Student: The target is a transcriptional regulator: MTAREVDELFAALADPTRRRVVQLLGEQPRRAGELARAAGVSAPVVSRHLRILLAAGVVTDERVAGDARLRVFRLRHESLVALQAWLDQVQAQWTEQLGAFKRHVEAGAARRGEPAASRAADEGEERP

The starting design is an antibody Fv: VH: QVQLQQSGPRLVRPSQTLSLTCAISGDSVSSESAVWSWIRQSPSRGLEWLGRTYYSSKWSNDYAVSVKSRITVNPDTSRNQFTLQLNSVTPEDTALYYCARMPDDFDSPELYYWGQGTLVTVSS VL: QSALTQPASVSGSPGQSITISCTGTSSDPFFAVFVTWYQQHPDKAPKVLLYYLDKRPSGVSSRFSGSKSGNTASLTISGLQAEDQADYHCSSDDDDTSYVFGGGTKLTVL

Folding the sequences together gives this model.
Amino acid sequence: MTAREVDELFAALADPTRRRVVQLLGEQPRRAGELARAAGVSAPVVSRHLRILLAAGVVTDERVAGDARLRVFRLRHESLVALQAWLDQVQAQWTEQLGAFKRHVEAGAARRGEPAASRAADEGEERP
Amino acid sequence: QVQLQQSGPRLVRPSQTLSLTCAISGDSVSSESAVWSWIRQSPSRGLEWLGRTYYSSKWSNDYAVSVKSRITVNPDTSRNQFTLQLNSVTPEDTALYYCARMPDDFDSPELYYWGQGTLVTVSS
Amino acid sequence: QSALTQPASVSGSPGQSITISCTGTSSDPFFAVFVTWYQQHPDKAPKVLLYYLDKRPSGVSSRFSGSKSGNTASLTISGLQAEDQADYHCSSDDDDTSYVFGGGTKLTVL
């Protein structure tokens, strides 16, 4: 997943109305008119937000059989999985930095002769 | 098929109010799937969106900043039309004025309809 | 001044491809999503050529295509023909209740 794809997902979700639309679609697929009523916005406003969510890949639409003008919108769960994977990557980098800092402090204490236990208590809990 | 027919005076004196009417056939001005707009065109400024009216639970209007102190766009459901009023005109308001139906549907560009245009001259 | 920047004129010979740009001033990453292109022949109302960046209405030739790069949308006309000589306008919507046009581009077919 590219940095540009992540930037687009965050930009798409920055607006509170778009987040409300995503929440409503998380419950079930819905038509634009339902979304406008439930989010308390006008039809032009919801159409703009849905267009943005479509372009960012957060939602998809499908046409109702027999009437191509009728559209049902749904979440694209793949985009949410991608966002979670990005967050996991950031957390893994943070965990590695904490581990590197801990090793550096313990190496410094060993060189100066200070007990590693007293430095570990000051640093708090460590992970890997 | 939707058609938009414009009417109104073609000559307006400075400081007066420019008033134009756009009559709609083939759709309703209260349709929740449409936005009814006024646009003007001049050689010096090109195309310029002026404002819109639309119904979504209630009537709403949006106006361009450049004219919002002088403009009113009103629907008329009984005659199935919408109007432009532009107050305190100057010769710089001389332009070809269009009314237009702009869809709010995703994949329906055939729902973009323009009136025939009205050249309005503002001069003494 | 319009909020969208277009070149004042472009020219090309029959059979060539030409591109007309439309650049927004906003850093909004979704600017191009709402770009509509209009073709306008003399003494006629503008006609929608492309909407939502690259969607073609029925009846519009596949010689017309849209694309984007960054904050710039582009209209490409391939296989240029004499009847393509016209003014071309871009427009975009924004969420502050404004609808804006570019300054327009005069295409001359040589």
């Amino acid at each position: 997943m590219t940095a540009r794809e992540v930037d687009e997902l965050f930009a798409a979700l920055a607006d509170p109305t778009r987040r409300r639309v995503v929440q409503l679609l998380g419950e079930q697929p819905r038509r634009a008119g339902e979304l406008a009523r439930a989010a308390g916005v006008s039809a032009p406003v919801v159409s703009r937000h849905l267009r943005i969510l479509l372009a960012a890949g957060v939602v998809t639409d499908e046409r109702v059989a027999g009437d191509a003008r009728l559209r049902v919108f749904r979440l694209r769960h793949e985009s949410l999985v991608a966002l979670q994977a990005w967050l996991d990557q950031v957390q893994a980098q943070w965990t590695e930095q904490l581990g590197a800092f801990k090793r550096h402090v313990e190496a410094g204490a060993a060189r100066r002769g200070e007990p590693a236990a007293s430095r570990a208590a000051d640093e708090g809990e460590e992970r890997p | 098929q939707v058609q938009l027919q414009q009417s109104g005076p073609r000559l307006v004196r400075p400081s007066q109010t420019l008033s134009l009417t756009c009559a709609i056939s083939g759709d309703s001005v209260s349709s929740e799937s449409a936005v009814w707009s006024w646009i003007r065109q001049s050689p010096s400024r090109g195309l310029e969106w002026l404002g819109r009216t639309y119904y979504s639970s209630k009537w709403s209007n949006d106006y361009a900043v450049s004219v919002k102190s002088r403009i009113t766009v009103n629907p008329d459901t009984s005659r199935n039309q919408f109007t432009l009023q532009l107050n305190s005109v100057t010769p710089e308001d001389t332009a070809l004025y269009y009314c237009a139906r702009m869809p709010d549907d995703f994949d329906s560009p055939e729902l973009y309809y323009w009136g025939q245009g009205t050249l309005v001259t503002v001069s003494s | 001044q319009s909020a969208l920047t277009q070149p004042a004129s472009v020219s090309g010979s029959p059979g060539q491809s030409i591109t007309i740009s439309c650049t927004g001033t906003s850093s909004d990453p979704f600017f191009a999503v709402f770009v509509t292109w209009y073709q306008q022949h003399p003494d006629k109302a503008p006609k929608v050529l492309l909407y939502y960046l690259d969607k073609r209405p029925s009846g519009v030739s596949s010689r017309f295509s849209g694309s984007k790069s960054g904050n710039t949308a582009s209209l490409t006309i391939s296989g240029l023909q004499a009847e393509d000589q016209a003014d071309y306008h871009c427009s975009s919507d924004d969420d502050d209740t404004s609808y804006v046009f570019g300054g327009g581009t005069k295409l001359t077919v040589l």

How does it sit?

Tutor: Mostly against helices. Numbering each chain sequentially, VH Phe106 in CDR-H3 lies against target Leu50, Arg51, Leu54, Arg71 and Phe73. CDR-H2 meets target Ser42 to Pro44, while CDR-L1 reaches target residues including Ala11, Arg48 and Ile52. All structures and binding effects here are computed estimates that experiments would have to confirm.

Student: What is the expected effect of the first trial, VL Phe30→Tyr?

Tutor: It is expected to diminish binding. This CDR-L1 phenylalanine rests on nonpolar target residues Ala11, Ala12 and Ile52. Tyrosine adds a hydroxyl but cannot be placed reliably, so the cause is unclear.

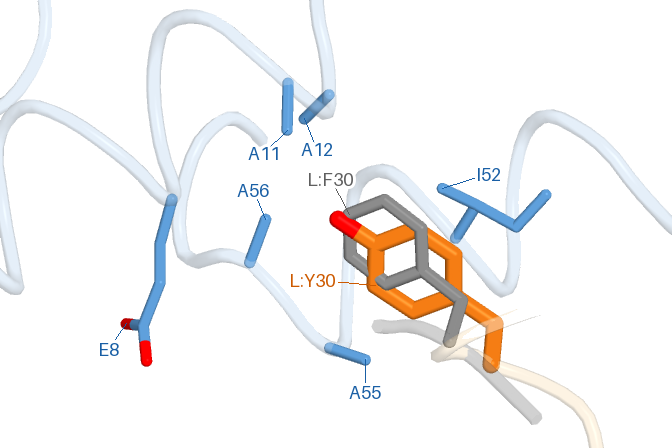
VL Phe30→Tyr, old side chain gray and new orange, with target residues including Ala11, Ala12 and Ile52 in blue. Only one of the repeated predictions is pictured each time, with dashes for its possible hydrogen bonds; the text follows the consensus of the predictions, so the two can differ.

Student: Would VL Phe30→Leu bind more weakly or more strongly?

Tutor: More weakly, the prediction says. Leucine keeps the hydrophobic character without the ring, but its position is also uncertain. The starting design stays.

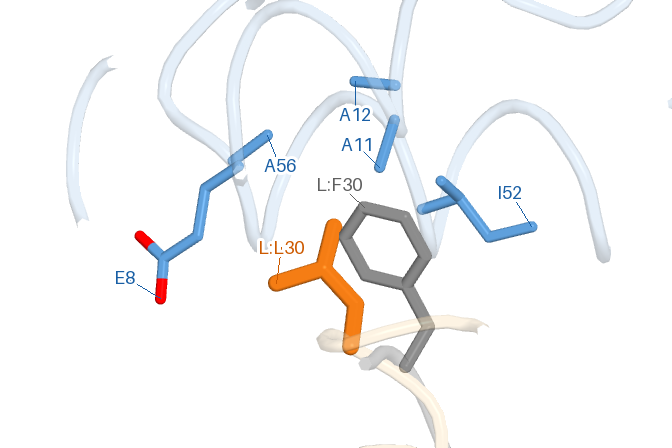
VL Phe30→Leu with target Ala11, Ala12 and Ile52.

Student: Does VL Asp94→Tyr improve binding?

Tutor: Yes, as modelled, and it is carried forward. This CDR-L3 aspartate only grazes target Arg48, whereas tyrosine makes a backbone hydrogen bond with it. VL Phe30 also gains target Glu8, and VL Asp96 hydrogen-bonds to target His49, so the benefit may come from how the loops settle.

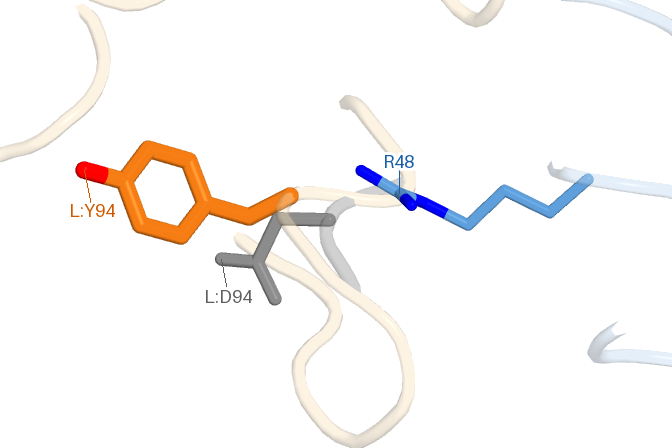
VL Asp94→Tyr with target Arg48.

Student: Is VL Asp93→Tyr + VL Tyr94→Glu deleterious?

Tutor: No, it is predicted to be neutral, and is not kept. Both positions lose backbone hydrogen bonds to target Arg48, though VL Tyr93 leans against it. New hydrogen bonds, from VL Asp95 to target Arg48 and VL Tyr52 to target Arg51, may compensate.

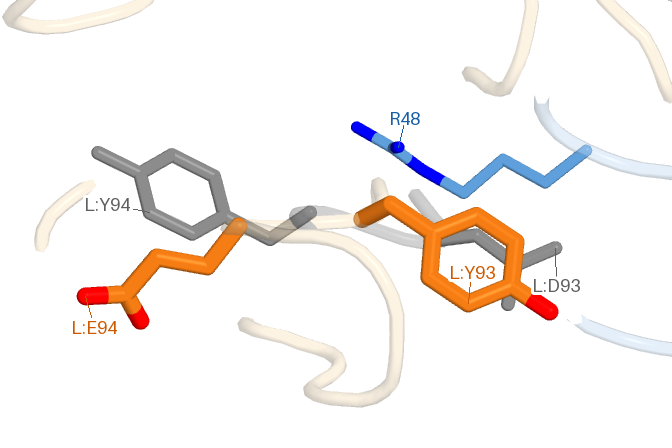
VL Asp93→Tyr + VL Tyr94→Glu with target Arg48.

Student: Does VH Asp104→Ala + VH Pro109→Asp bind less well than the best design so far?

Tutor: No, it is predicted to bind better, and both substitutions stay. VH Asp104 contacts target Pro44 and has a backbone hydrogen bond to target Ser47; alanine merely brushes them. VH position 109 has no stable target contact before or after, but VL Asp28 gains a salt bridge to target Arg48. The effect may be indirect, and neither substitution can be credited alone.

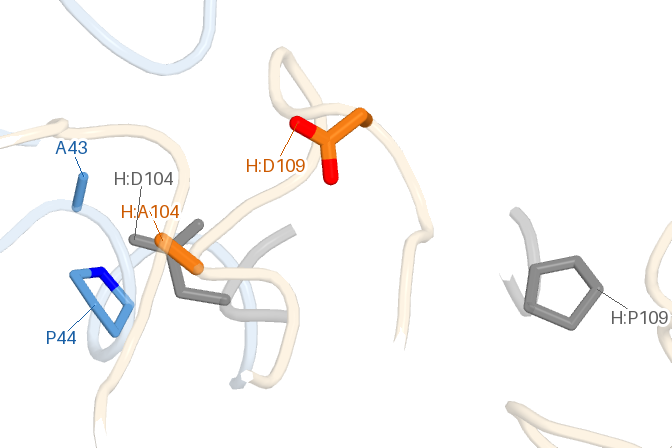
VH Asp104→Ala + VH Pro109→Asp with target Ala43 and Pro44.

Student: What should VH Asp105→Trp do to binding?

Tutor: It is expected to have essentially no effect, and is set aside. Aspartate touches target Ala43, and the bulky tryptophan adds target Ala32, Val46 and Ser47. Contacts elsewhere come and go, and losses such as the VL Asp28 salt bridge may cancel the gains.

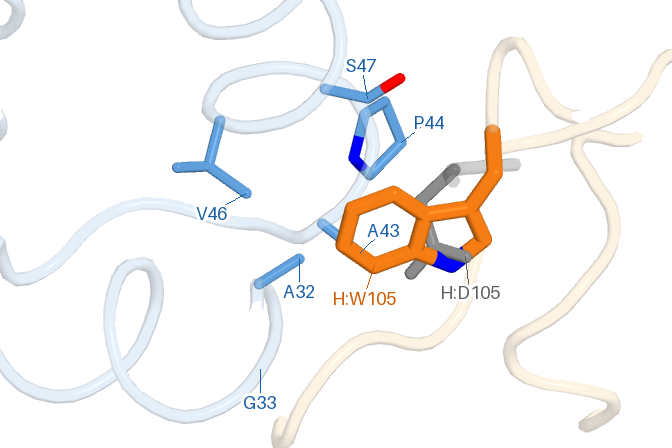
VH Asp105→Trp with target Ala32, Ala43, Val46 and Ser47.

Student: Would VH Ala104→Ser + VH Phe106→Ile be weaker or stronger?

Tutor: Probably neither; computed binding is roughly equal, so nothing changes. Serine, like alanine, hardly meets the target. Isoleucine loses target Leu54 but keeps the ring's other partners and adds a backbone hydrogen bond to target Arg71, suggesting that another sizeable hydrophobic residue can serve.

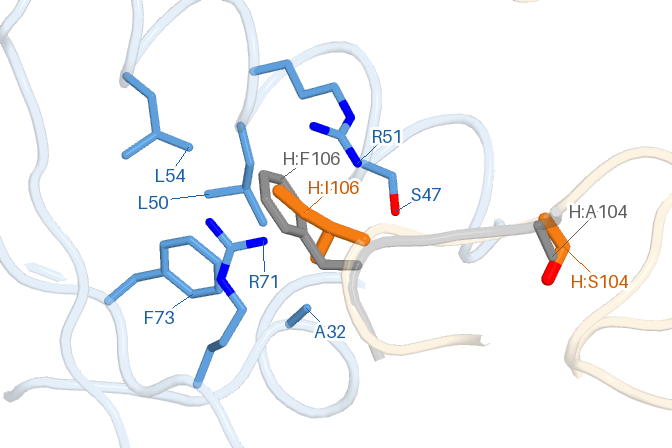
VH Ala104→Ser + VH Phe106→Ile with target Ser47, Leu50, Leu54 and Arg71.

Student: Does VH Phe106→Pro + VH Asp107→Ser improve binding?

Tutor: No, predicted binding is far worse. Proline no longer lies against target Leu54 or Arg71 and loses the backbone hydrogen bond to target Ser47, perhaps because it lacks an amide hydrogen. Serine turns a faint contact with target Arg71 into a backbone hydrogen bond, and VH Asp109 gains salt bridges, but VL loses bonds to target Arg48 and His49. Either substitution could be responsible.

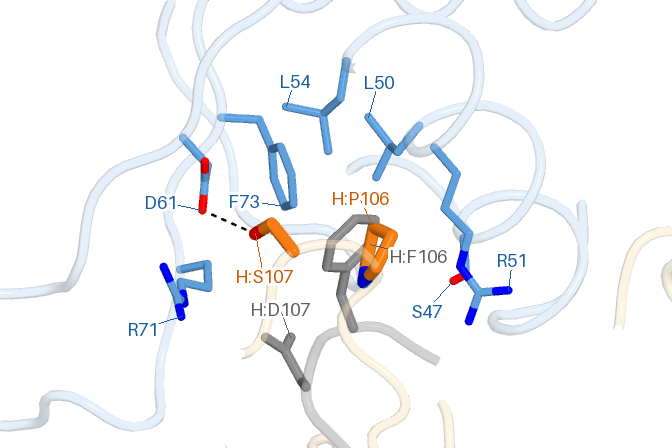
VH Phe106→Pro + VH Asp107→Ser with target Ser47, Leu54 and Arg71.

Student: Is VH Phe106→Asp + VL Asp95→Glu deleterious?

Tutor: Yes, according to the prediction. VH Asp106 trades the ring's broad packing for salt bridges to target Arg51 and Arg71, and VL position 95 loses its light touch on target Arg48. VL Asp28 and VL Asp96 also lose their bridges to that arginine. Charge pairing may be a poor replacement for packing, though the substitutions are not separated.

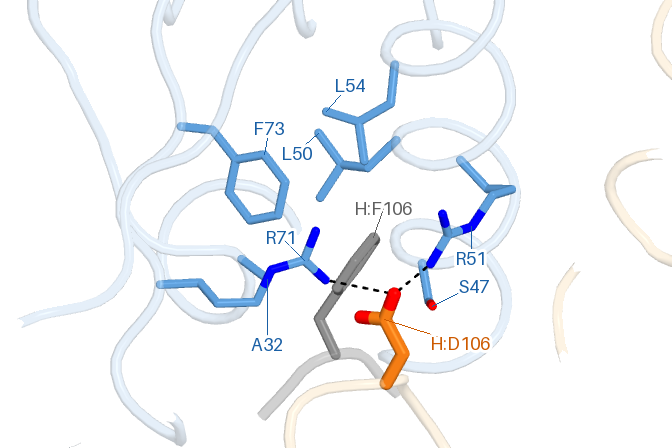
VH Phe106→Asp with target Arg51, Leu54, Arg71 and Phe73.

Student: Does VH Asp105→Leu bind less well than the best design so far?

Tutor: Yes, less well, as computed. Leucine keeps target Ala43 and adds target Ala32 and Gly33, but the bonds from VL Asp28 to target Arg48 and VL Asp96 to target His49 disappear. As with tryptophan, extra local contact seems to carry costs elsewhere.

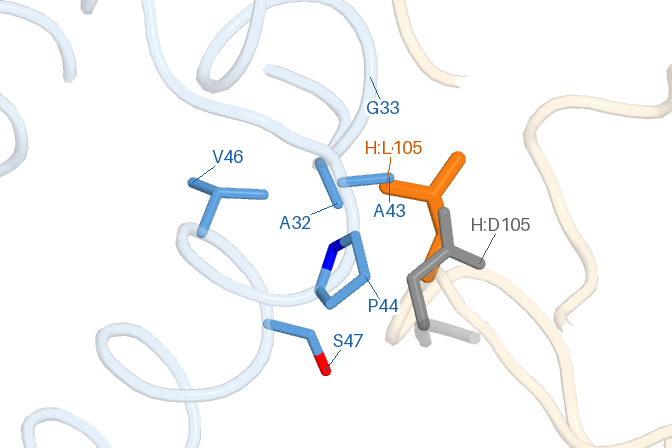
VH Asp105→Leu with target Ala32, Gly33 and Ala43.

Student: What is expected from VH Phe106→Tyr + VL Phe34→Leu?

Tutor: The pair is expected to enhance binding, and is carried forward. Tyrosine gives up target Ser47 and Leu50, stays against target Arg51, Leu54, Arg71 and Phe73, and hydrogen-bonds to target Asp61, presumably through its hydroxyl. The smaller VL Leu34 keeps target Arg48 and Ile52 but releases Arg51. The new bond is a plausible contributor, although this trial does not isolate it.

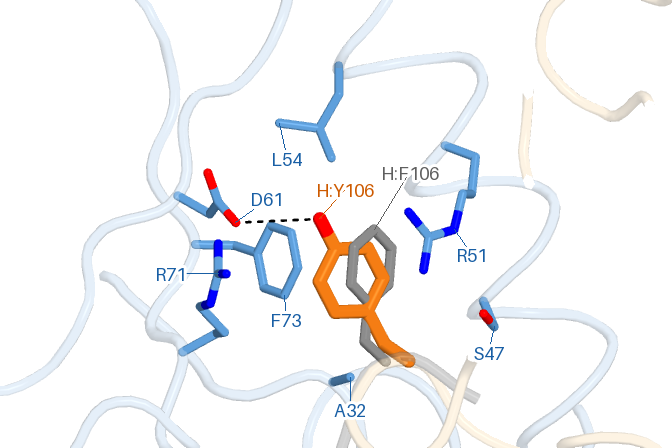
VH Phe106→Tyr with target Arg51, Leu54, Asp61, Arg71 and Phe73.

Student: Would VH Ser57→Ala weaken or strengthen binding?

Tutor: Probably neither; the prediction is about level, and serine stays. Neither residue holds a contact with the target from this CDR-H2 position. A salt bridge appears between VH Asp107 and target Arg31, without evident benefit.

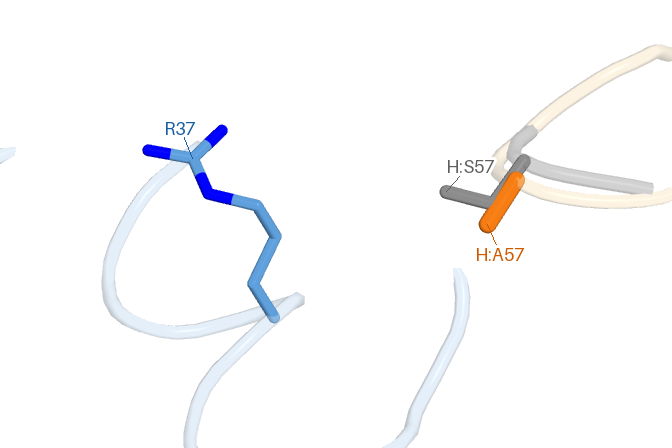
VH Ser57→Ala with target Arg37.

Student: Does VL Asp96→Ile improve binding?

Tutor: No, it makes modelled binding worse. Aspartate touches target Val45, forms a salt bridge with target Arg48 and hydrogen-bonds to target His49. Isoleucine lies against the same residues but cannot make those polar bonds, which probably explains the loss.

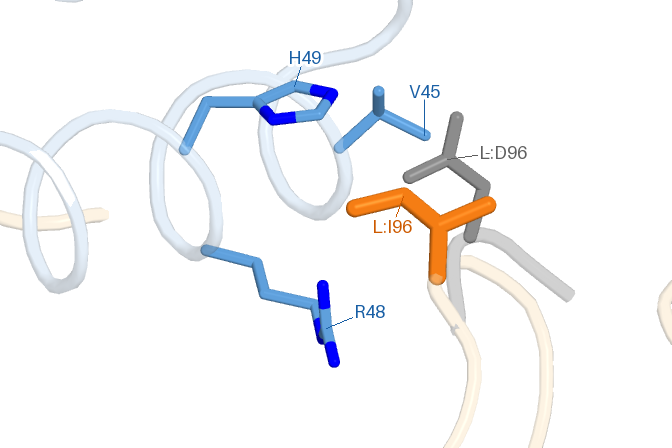
VL Asp96→Ile with target Val45, Arg48 and His49.

Student: Is VH Ser56→Val deleterious?

Tutor: Yes, it is predicted to be. Serine sits against target Ser42 and hydrogen-bonds to the backbone of target Ala43. Valine only rests on that alanine, suggesting that the small hydroxyl side chain matters.

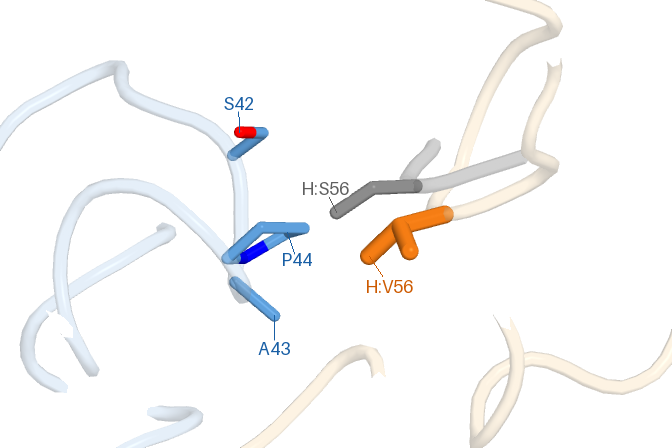
VH Ser56→Val with target Ser42, Ala43 and Pro44.

Student: Does VL Phe30→Gly bind less well than the best design so far?

Tutor: No, about as well in the prediction, though it is not adopted. The ring covers target Glu8, Ala11, Ala12, Ile52 and Ala56, while glycine scarcely reaches Ile52, and VL Asp28 ends up near the like-charged target Asp15. The contacts do not explain why glycine is tolerated when tyrosine and leucine, in the starting design, are not.

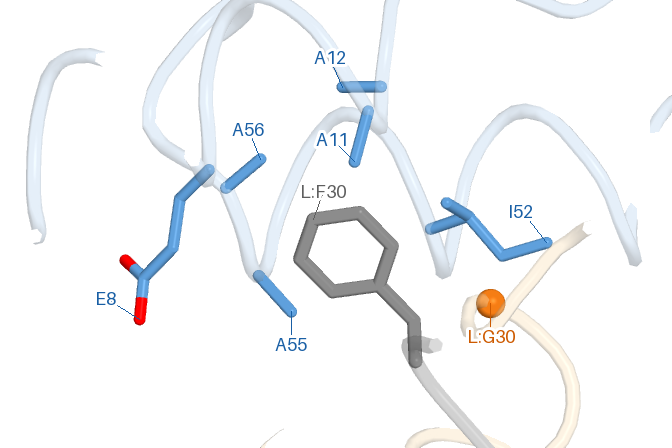
VL Phe30→Gly with target Glu8, Ala11, Ala12, Ile52 and Ala56.

Student: Which design ranks highest overall?

Tutor: The one with VH Asp104→Ala + VH Phe106→Tyr + VH Pro109→Asp + VL Phe34→Leu + VL Asp94→Tyr: VH: QVQLQQSGPRLVRPSQTLSLTCAISGDSVSSESAVWSWIRQSPSRGLEWLGRTYYSSKWSNDYAVSVKSRITVNPDTSRNQFTLQLNSVTPEDTALYYCARMPADYDSDELYYWGQGTLVTVSS VL: QSALTQPASVSGSPGQSITISCTGTSSDPFFAVLVTWYQQHPDKAPKVLLYYLDKRPSGVSSRFSGSKSGNTASLTISGLQAEDQADYHCSSDYDDTSYVFGGGTKLTVL

It is predicted to bind far better than the start. Its interface is modelled with confidence, and here VH Asp109 forms a salt bridge with target Arg51.

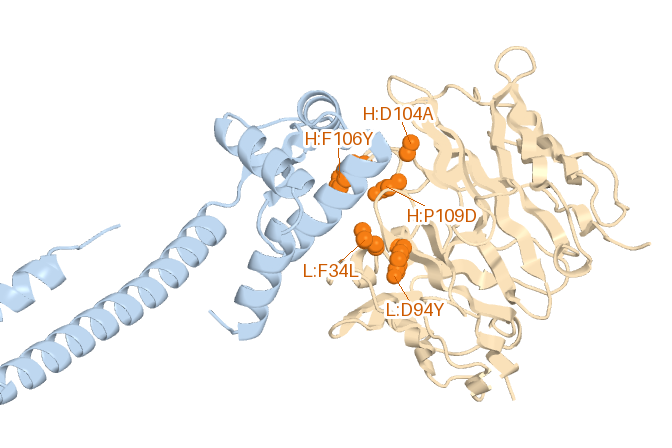
The final complex, target pale blue and binder pale orange, with side chains that differ from the start as orange spheres.

Student: What does this target want from a binder?

Tutor: The predictions favor a large side chain at VH 106 against target Arg51, Leu54, Arg71 and Phe73, especially tyrosine reaching target Asp61, paired with VL Leu34. Around target Arg48 and His49 they favor a polar network: salt bridges from VL Asp28 and VL Asp96, and backbone hydrogen bonds at VL Asp93 and VL Tyr94. They also prefer serine at VH 56, and VH Ala104 together with VH Asp109.

They disfavor replacing the polar bonds of VH Ser56 or VL Asp96 with hydrophobic contact, tyrosine or leucine at VL 30, and the pairs containing proline or aspartate at VH 106. Hydrophobic bulk at VH 105 touches more of the target but brings no predicted gain.